# Designing a nanobody against a spore coat protein

The target is a spore coat protein from Actinomycetes: MTRDFSFRGGLVGGRHGWTIGGEPDAPSRIDARPRLGDVEIWRFVVDLHHPVHLHLVDFRVLSRGGRAPAPHDVGRKDTVDLRPGEAVEVIARFDGYRGRYMFHCHNAEHEDMVMMANFETI

The starting nanobody, numbered sequentially like the target, is: QVQLVQSGGGLVQAGGSLRLSCAASVRLSSLILMGWYRQAPGKQRELVADILDNGGTLYADSGKGRFTISRDNAKNTVYLQMNRLKPEDTAVYYCHAIPEDDLQDDAWGQGTQVTVSS

Predicted starting complex, target first:
Amino acid sequence: MTRDFSFRGGLVGGRHGWTIGGEPDAPSRIDARPRLGDVEIWRFVVDLHHPVHLHLVDFRVLSRGGRAPAPHDVGRKDTVDLRPGEAVEVIARFDGYRGRYMFHCHNAEHEDMVMMANFETI
Amino acid sequence: QVQLVQSGGGLVQAGGSLRLSCAASVRLSSLILMGWYRQAPGKQRELVADILDNGGTLYADSGKGRFTISRDNAKNTVYLQMNRLKPEDTAVYYCHAIPEDDLQDDAWGQGTQVTVSS
């Protein structure tokens, strides 16, 4: 499975907020349902600087900005730092436990908004 | 070790088509990912397309809508069909694979020159 997620600023309830896939976090919304044991490619696209963190799984960076990974991208990761306007593709095996988990921006402290999405391993 | 043997490529005029082939030394079921990268002179190697063992695909923007990755499990071979080629597609194309049992490992093909003349 391949999936795209956009991390963007936008209007939330008429005020500036932060979204993933055009939506603010909602605890009941599931943005992806990877099967347990499956391998997927996830593409993250950002408008501004966003460090992206996945719970449960480690991932490997496959490409950054269309190019092969930089030296600092090599290896097992749970977080990848994206610069403004960048796209990153990661590959992960969704091992471990069935359940609901988050992925989110590790925002810099100057942006105090919850930018989160959920996945459920099935 | 997984070995990847590439074929296809060559010189083609702009607007033309080529199909690249990459044969694996193991069954494709032993590879979780196969794909294609390319590198033009003086540039960094860039992603072109990936295909998962379950058929999921990923395409870079540069070839989206013009390039198609596919697999033939019976022949242990992955293909890149490149249509409406442009001079900027000129590069050495490399086949890539990741084994199913270690996502941190890599295999690379020997490279195939594609040259698109204007």

Nothing here is measured in a lab: every structure and outcome is a computed prediction.

1. Versus the starting design, our first template, a variant with the binder replacements L52F and D106Q is predicted to bind far worse. In the template, L52 of CDR2 rests against target M1 and I41, while D106 of CDR3 forms a salt bridge with target R60. The variant has no reliable placement on the target. Either the bulkier ring or the lost charge could be responsible.

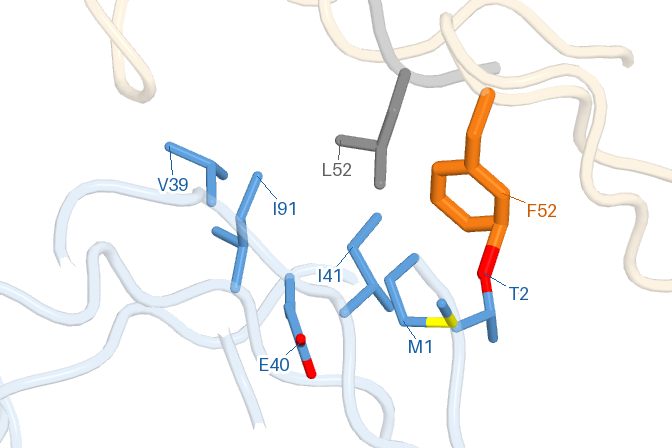
L52F, with the old side chain in gray, the new one in orange, and target residues including M1, V39 and I41 in blue. In every panel, a dashed line is a polar contact in that particular model; the text follows the consensus of the predictions, so the two can differ.

2. In simulations of the complex, the variant with I98Y and E100D binds far less favorably than the template. Both sit in CDR3, where I98 leans on target R60 and E100 holds target R93 through a salt bridge and a backbone hydrogen bond. Tyrosine adds bulk and aspartate shortens the acid's reach, but no convincing complex emerges, and neither replacement can be singled out.

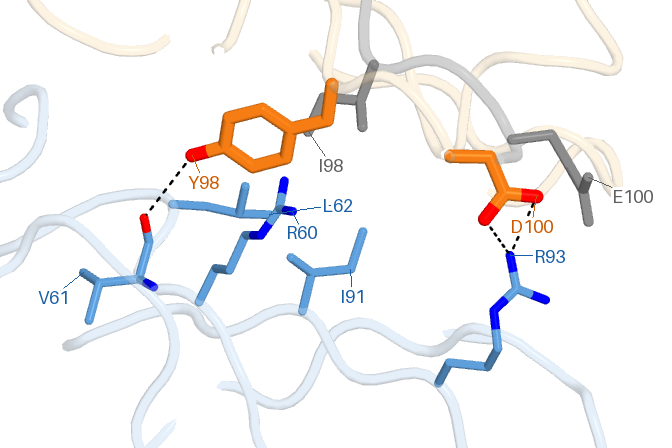
I98Y and E100D beside target R60, V61, L62, I91 and R93.

3. Together, L52I and L58I leave the nanobody a much weaker predicted binder. These CDR2 leucines touch the target at M1 and I41 (from L52) and at E89 (from L58). Isoleucine is just as large and greasy, but it branches nearer the backbone. The variant finds no dependable fit, suggesting that shape matters at one or both positions.

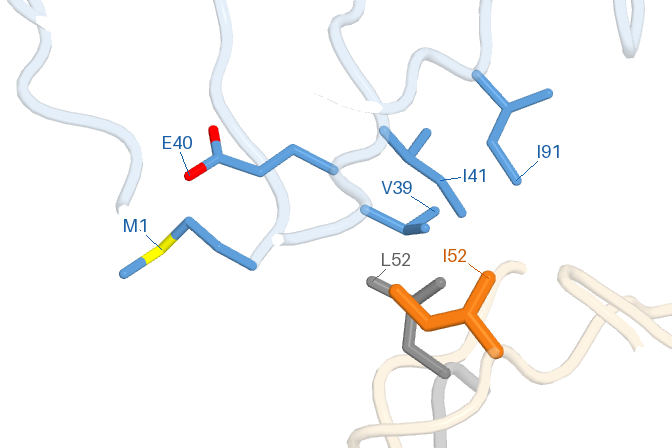
L52I among target M1, V39, E40, I41 and I91.

4. The L58P variant is expected to bind less avidly than the template. L58 lies against target E89, and with proline there the binding arrangement becomes uncertain. Proline restricts the backbone and removes its amide hydrogen, so it may distort this end of CDR2 while offering the glutamate nothing.

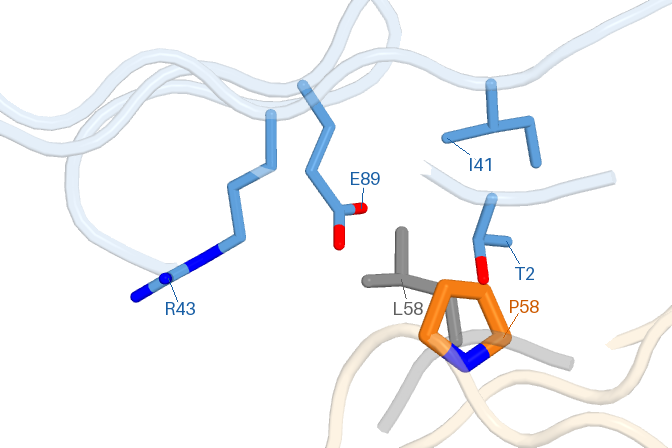
L58P near target T2, I41, R43 and E89.

5. Summed up briefly, the prediction for L52F alone is much worse. The leucine's contacts with target M1 and I41 give way to a complex too uncertain to interpret. This replacement is therefore damaging even without D106Q, its partner in the first variant. A plausible reason is that the rigid ring cannot fit where leucine does.

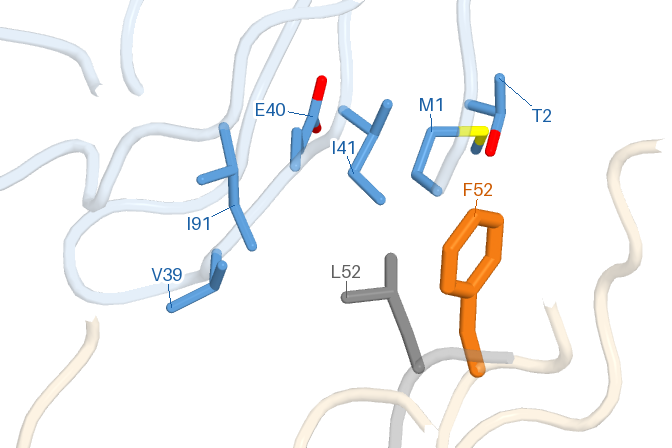
L52F facing target M1, V39, E40, I41 and I91.

6. With N replacing L33 and K replacing L58 (L33N and L58K), predicted affinity is higher than the template's, and this variant becomes the new template. In CDR1, L33 touches target L62 and I91, whereas N33 keeps only I91. K58 lies along target I41 and forms a salt bridge with target E89, a natural match for lysine's greasy stem and charged tip. The whole binder also shifts: I32, R45 and L47 gain contact with target I91, A68 and L62 respectively, while E100 and L103 lose backbone hydrogen bonds and L103 leaves target A92. The gain belongs to the pair.

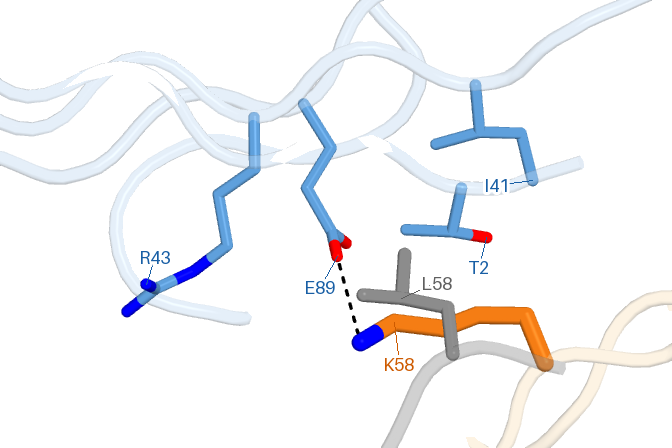
L58K alongside target T2, I41, R43 and E89.

7. Versus the new template, I32V is predicted to bind far worse. I32, in CDR1, nestles against target V39 and I91, hydrophobic residues on the target's strands. Valine is only a carbon smaller, yet the variant cannot be docked with any confidence. The position seems to need a side chain long enough to reach that surface.

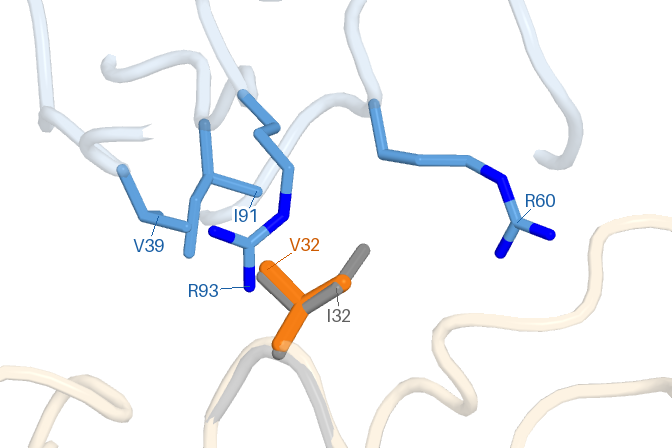
I32V with target V39, R60, I91 and R93.

8. In the modelled complex, the D50E variant binds much less favorably than the template. D50, in CDR2, only grazes target I41, L62 and I91, and the glutamate version yields no trustworthy arrangement. All of those neighbors are hydrophobic, so the longer side chain may push its charge into a place where it loses water and finds no partner.

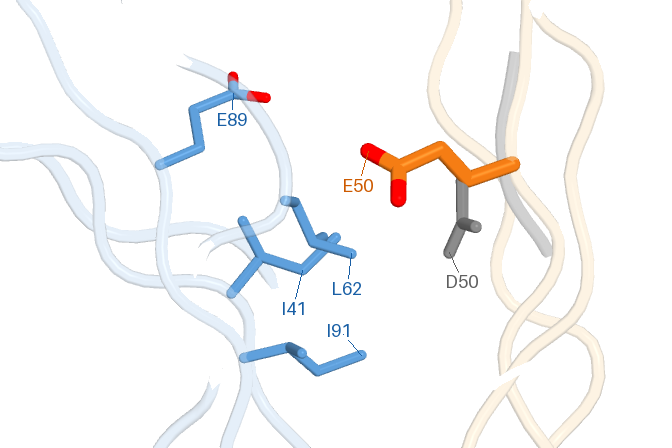
D50E next to target I41, L62, E89 and I91.

9. I98D leaves the nanobody a far weaker binder in the prediction. Since I98 sits against target R60, an acid might look like a route to a salt bridge, but no well-defined complex forms. The likely lesson is that this position needs a sizable surface to lay against the arginine, which a short, charged aspartate cannot supply.

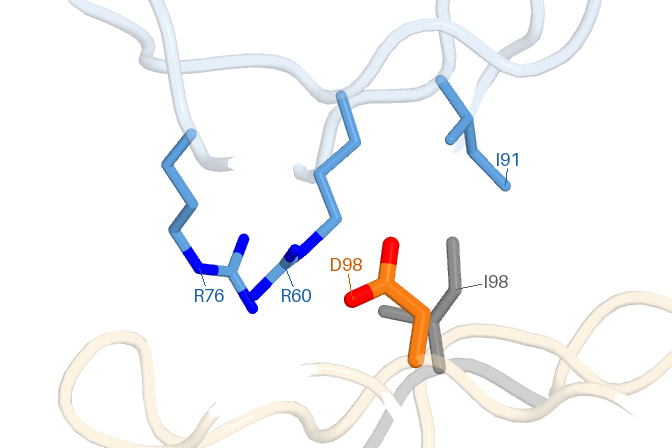
I98D near target R60, R76 and I91.

10. The variant carrying D53Y and D102S is expected to bind far less avidly than the template. There, D53 of CDR2 forms a salt bridge with target R93, and D102 of CDR3 both touches target R76 and pairs with its charge. The replacements remove both acids, and the binder's position becomes unclear. Lost charge pairing may explain this, though the tyrosine's bulk could also contribute.

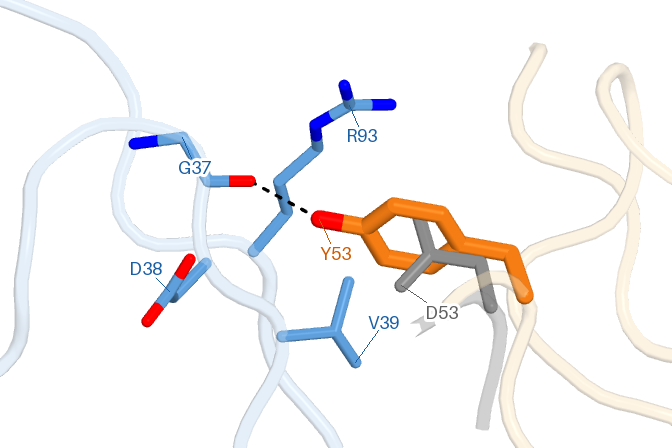
D53Y beside target G37, D38, V39 and R93.

11. In a word, the prediction for I98Y alone is better, and it joins the template. Tyrosine keeps the isoleucine's contact with target R60, reaches target I91 and hydrogen-bonds to the backbone of target V61. Elsewhere, binder L52 gains contact with target I91, and the backbone of binder P99 bonds to target R60. A broad ring with a polar tip seems well suited here. The second variant also contains I98Y, but with E100D and on an earlier template, so context evidently matters.

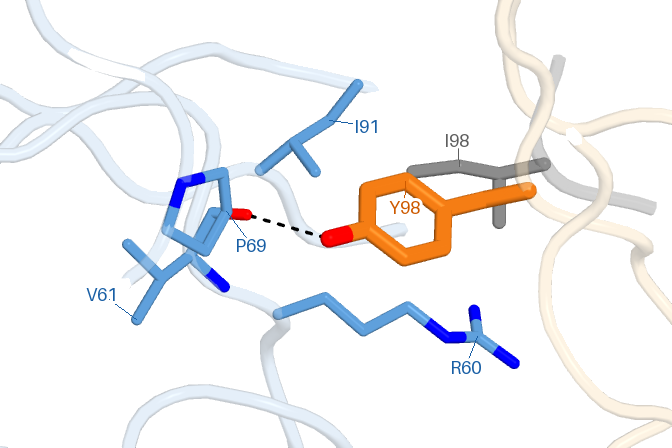
I98Y among target R60, V61, P69 and I91.

12. The D50N variant's computed affinity is higher than the template's, so this replacement is carried forward too. Where aspartate merely skims target I41, L62 and I91, asparagine settles against L62. Binder Y37, L52 and N54 gain contacts with target P69, E40 and V39 respectively, while I32 lets go of target V39 and Y98 of target I91. Taken with D50E, this suggests that a neutral amide is easier than an acid to bury beside this hydrophobic patch.

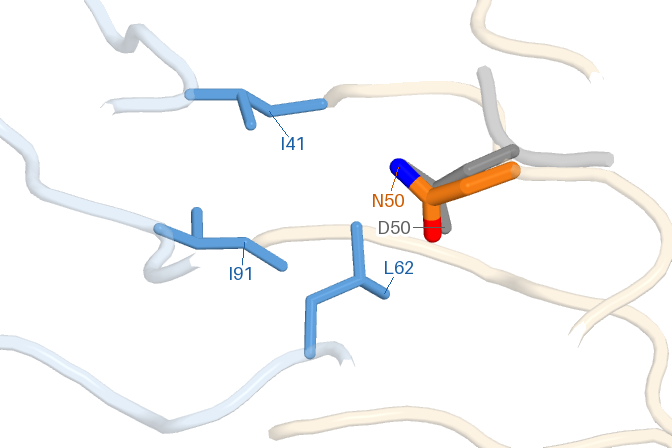
D50N facing target I41, L62 and I91.

13. Versus the template, I32L is predicted to bind about equally well, and I32 stays. Leucine retains the contacts with target R60 and I91 and adds target V39, while the backbone hydrogen bond from binder P99 to target R60 disappears. Alongside the valine result, this hints that size matters more than branching at position 32, although the templates differ.

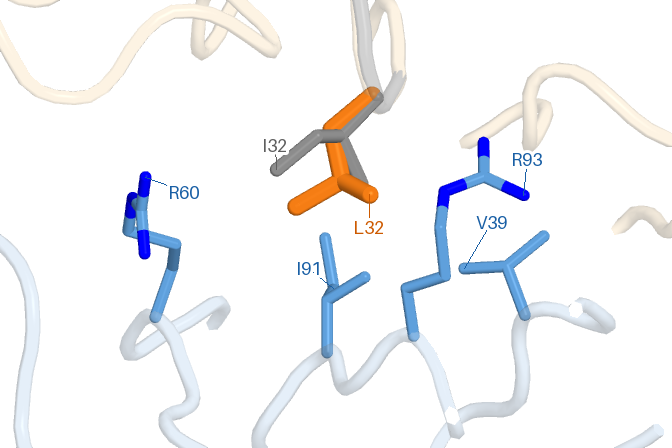
I32L next to target V39, R60, I91 and R93.

14. In simulations, the variant with E100D and D106V binds about as favorably as the template, which is kept. The shorter acid at 100 still forms the salt bridge with target R93. Position 106, paired with target R60 in the starting design, now only brushes target V74 as either aspartate or valine. Binder W108 loses its contact with target A68 at no apparent net cost.

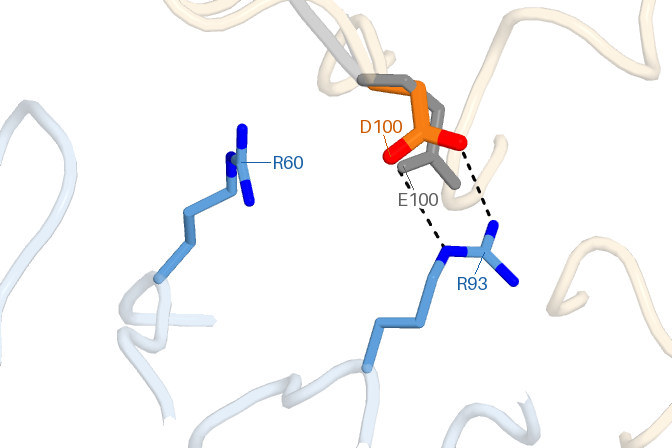
E100D with target R60 and R93.

15. D106V alone leaves the nanobody about as good a predicted binder, and it is not adopted. Both the old and new side chains make only glancing contact with target V74, and the other contacts hold. Indifference to so large a change in chemistry suggests that position 106 now lies at the fringe of the interface.

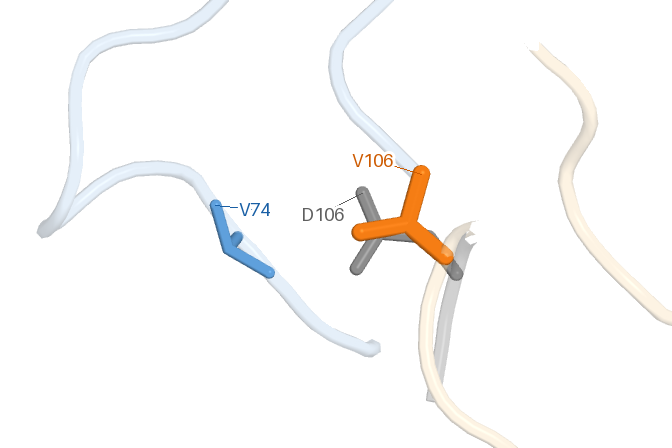
D106V near target V74.

16. The N33L variant is expected to bind far less avidly than the template. Restoring the original leucine adds target L62 to the contact with target I91. However, binder I32, Y37 and L47 lose their hold on target R60, P69 and L62 respectively, even as I32, K58 and Y98 pick up target V39, T2 and I91. Leucine may nudge the binder into a poorer overall fit. This reversal isolates the value of N33 in the current template, despite its hydrophobic surroundings.

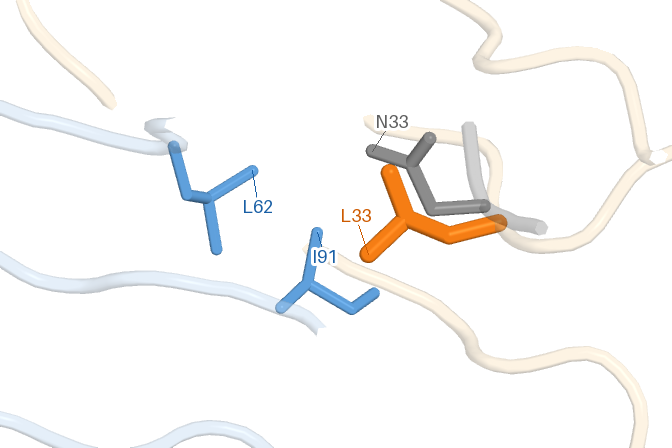
N33L beside target L62 and I91.

17. The one-word prediction for D102N is neutral, so the template stands. Asparagine stays against target R76 but gives up the salt bridge that aspartate makes with it. That charge pair apparently adds little, perhaps because water competes for it. This casts suspicion on D53Y in the tenth variant, though it does not clear D102S, since serine is smaller than asparagine.

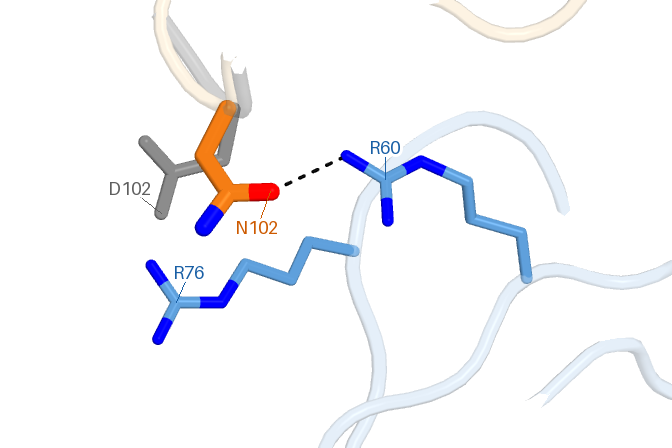
D102N alongside target R60 and R76.

18. The N33G variant's predicted affinity is lower than the template's. Asparagine rests on target I91, whereas glycine makes no lasting contact. Binder I32 trades target R60 for V39, Y98 gains target L62 and I91, and Y37 and L52 lose target P69 and E40 respectively. With both leucine and glycine scoring below asparagine, the position seems to prefer a modest, polar side chain.

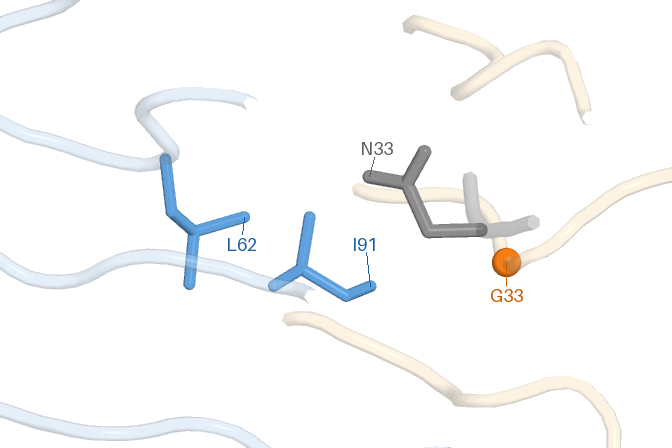
N33G with target L62 and I91.

19. Versus the template, E100D with D101E is predicted to bind about equally well, and neither is kept. D100 preserves the salt bridge with target R93 and adds backbone hydrogen bonds to target R60 and R76. Residue 101 remains marginal, skimming target R60 before and both R60 and R76 after, while binder I32 regains target V39. The contacts do not explain why these additions bring no benefit.

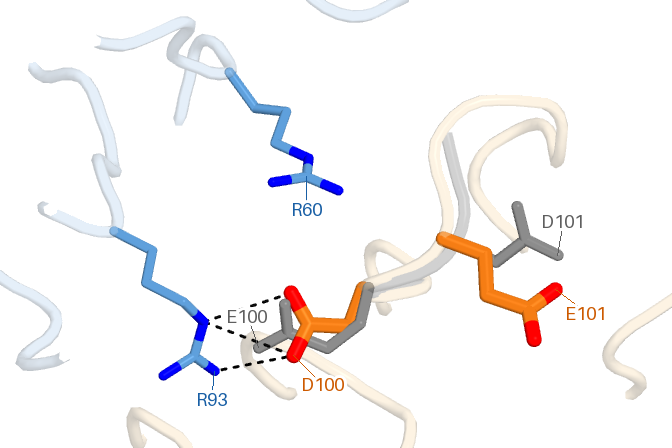
E100D and D101E near target R60 and R93.

The best design overall is the twelfth variant, which carries L33N, D50N, L58K and I98Y. It is predicted to bind far better than the starting nanobody, with moderate confidence in the modelled interface.

Its sequence is: QVQLVQSGGGLVQAGGSLRLSCAASVRLSSLINMGWYRQAPGKQRELVANILDNGGTKYADSGKGRFTISRDNAKNTVYLQMNRLKPEDTAVYYCHAYPEDDLQDDAWGQGTQVTVSS

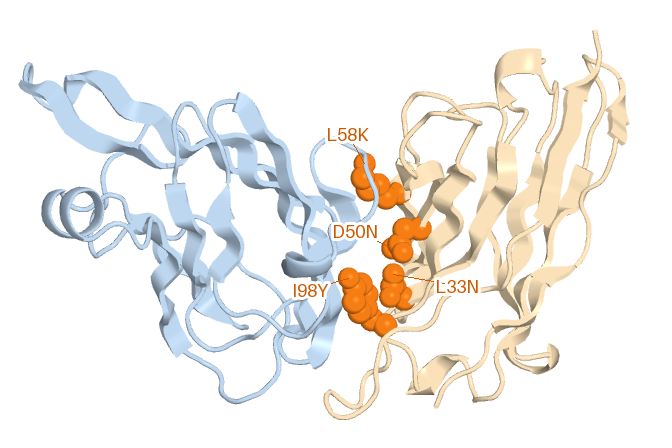
The whole final complex, with the target in pale blue, the binder in pale orange and the side chains that differ from the start as orange spheres.

What does this target want from a binder? The predictions favor one that covers the hydrophobic strand surface of target V39, I41, L62 and I91 with carefully sized side chains. On the binder, that means isoleucine or leucine at 32, leucine at 52, and compact, neutral asparagines at 33 and 50. Tyrosine is favored at 98, where it lies against target R60 and bonds to the backbone of target V61.

Around that patch, the favored design matches charges: binder K58 with target E89, and binder D53 and E100 with target R93. Either acid appears to serve at 100 in the final setting, and the charges at 102 and 106 look dispensable. Binder framework residues Y37, Q44, R45 and L47 hold target L62, S63 and the loop from G66 to P69, partly through backbone hydrogen bonds, though no variant tests them.

The predictions argue against valine at binder position 32, leucine or glycine at 33, an acid at 50, phenylalanine at 52, proline at 58 and aspartate at 98. They also disfavor the pairs L52I with L58I and D53Y with D102S. Even on this hydrophobic surface, they favor a side chain that fits over one that is simply greasier.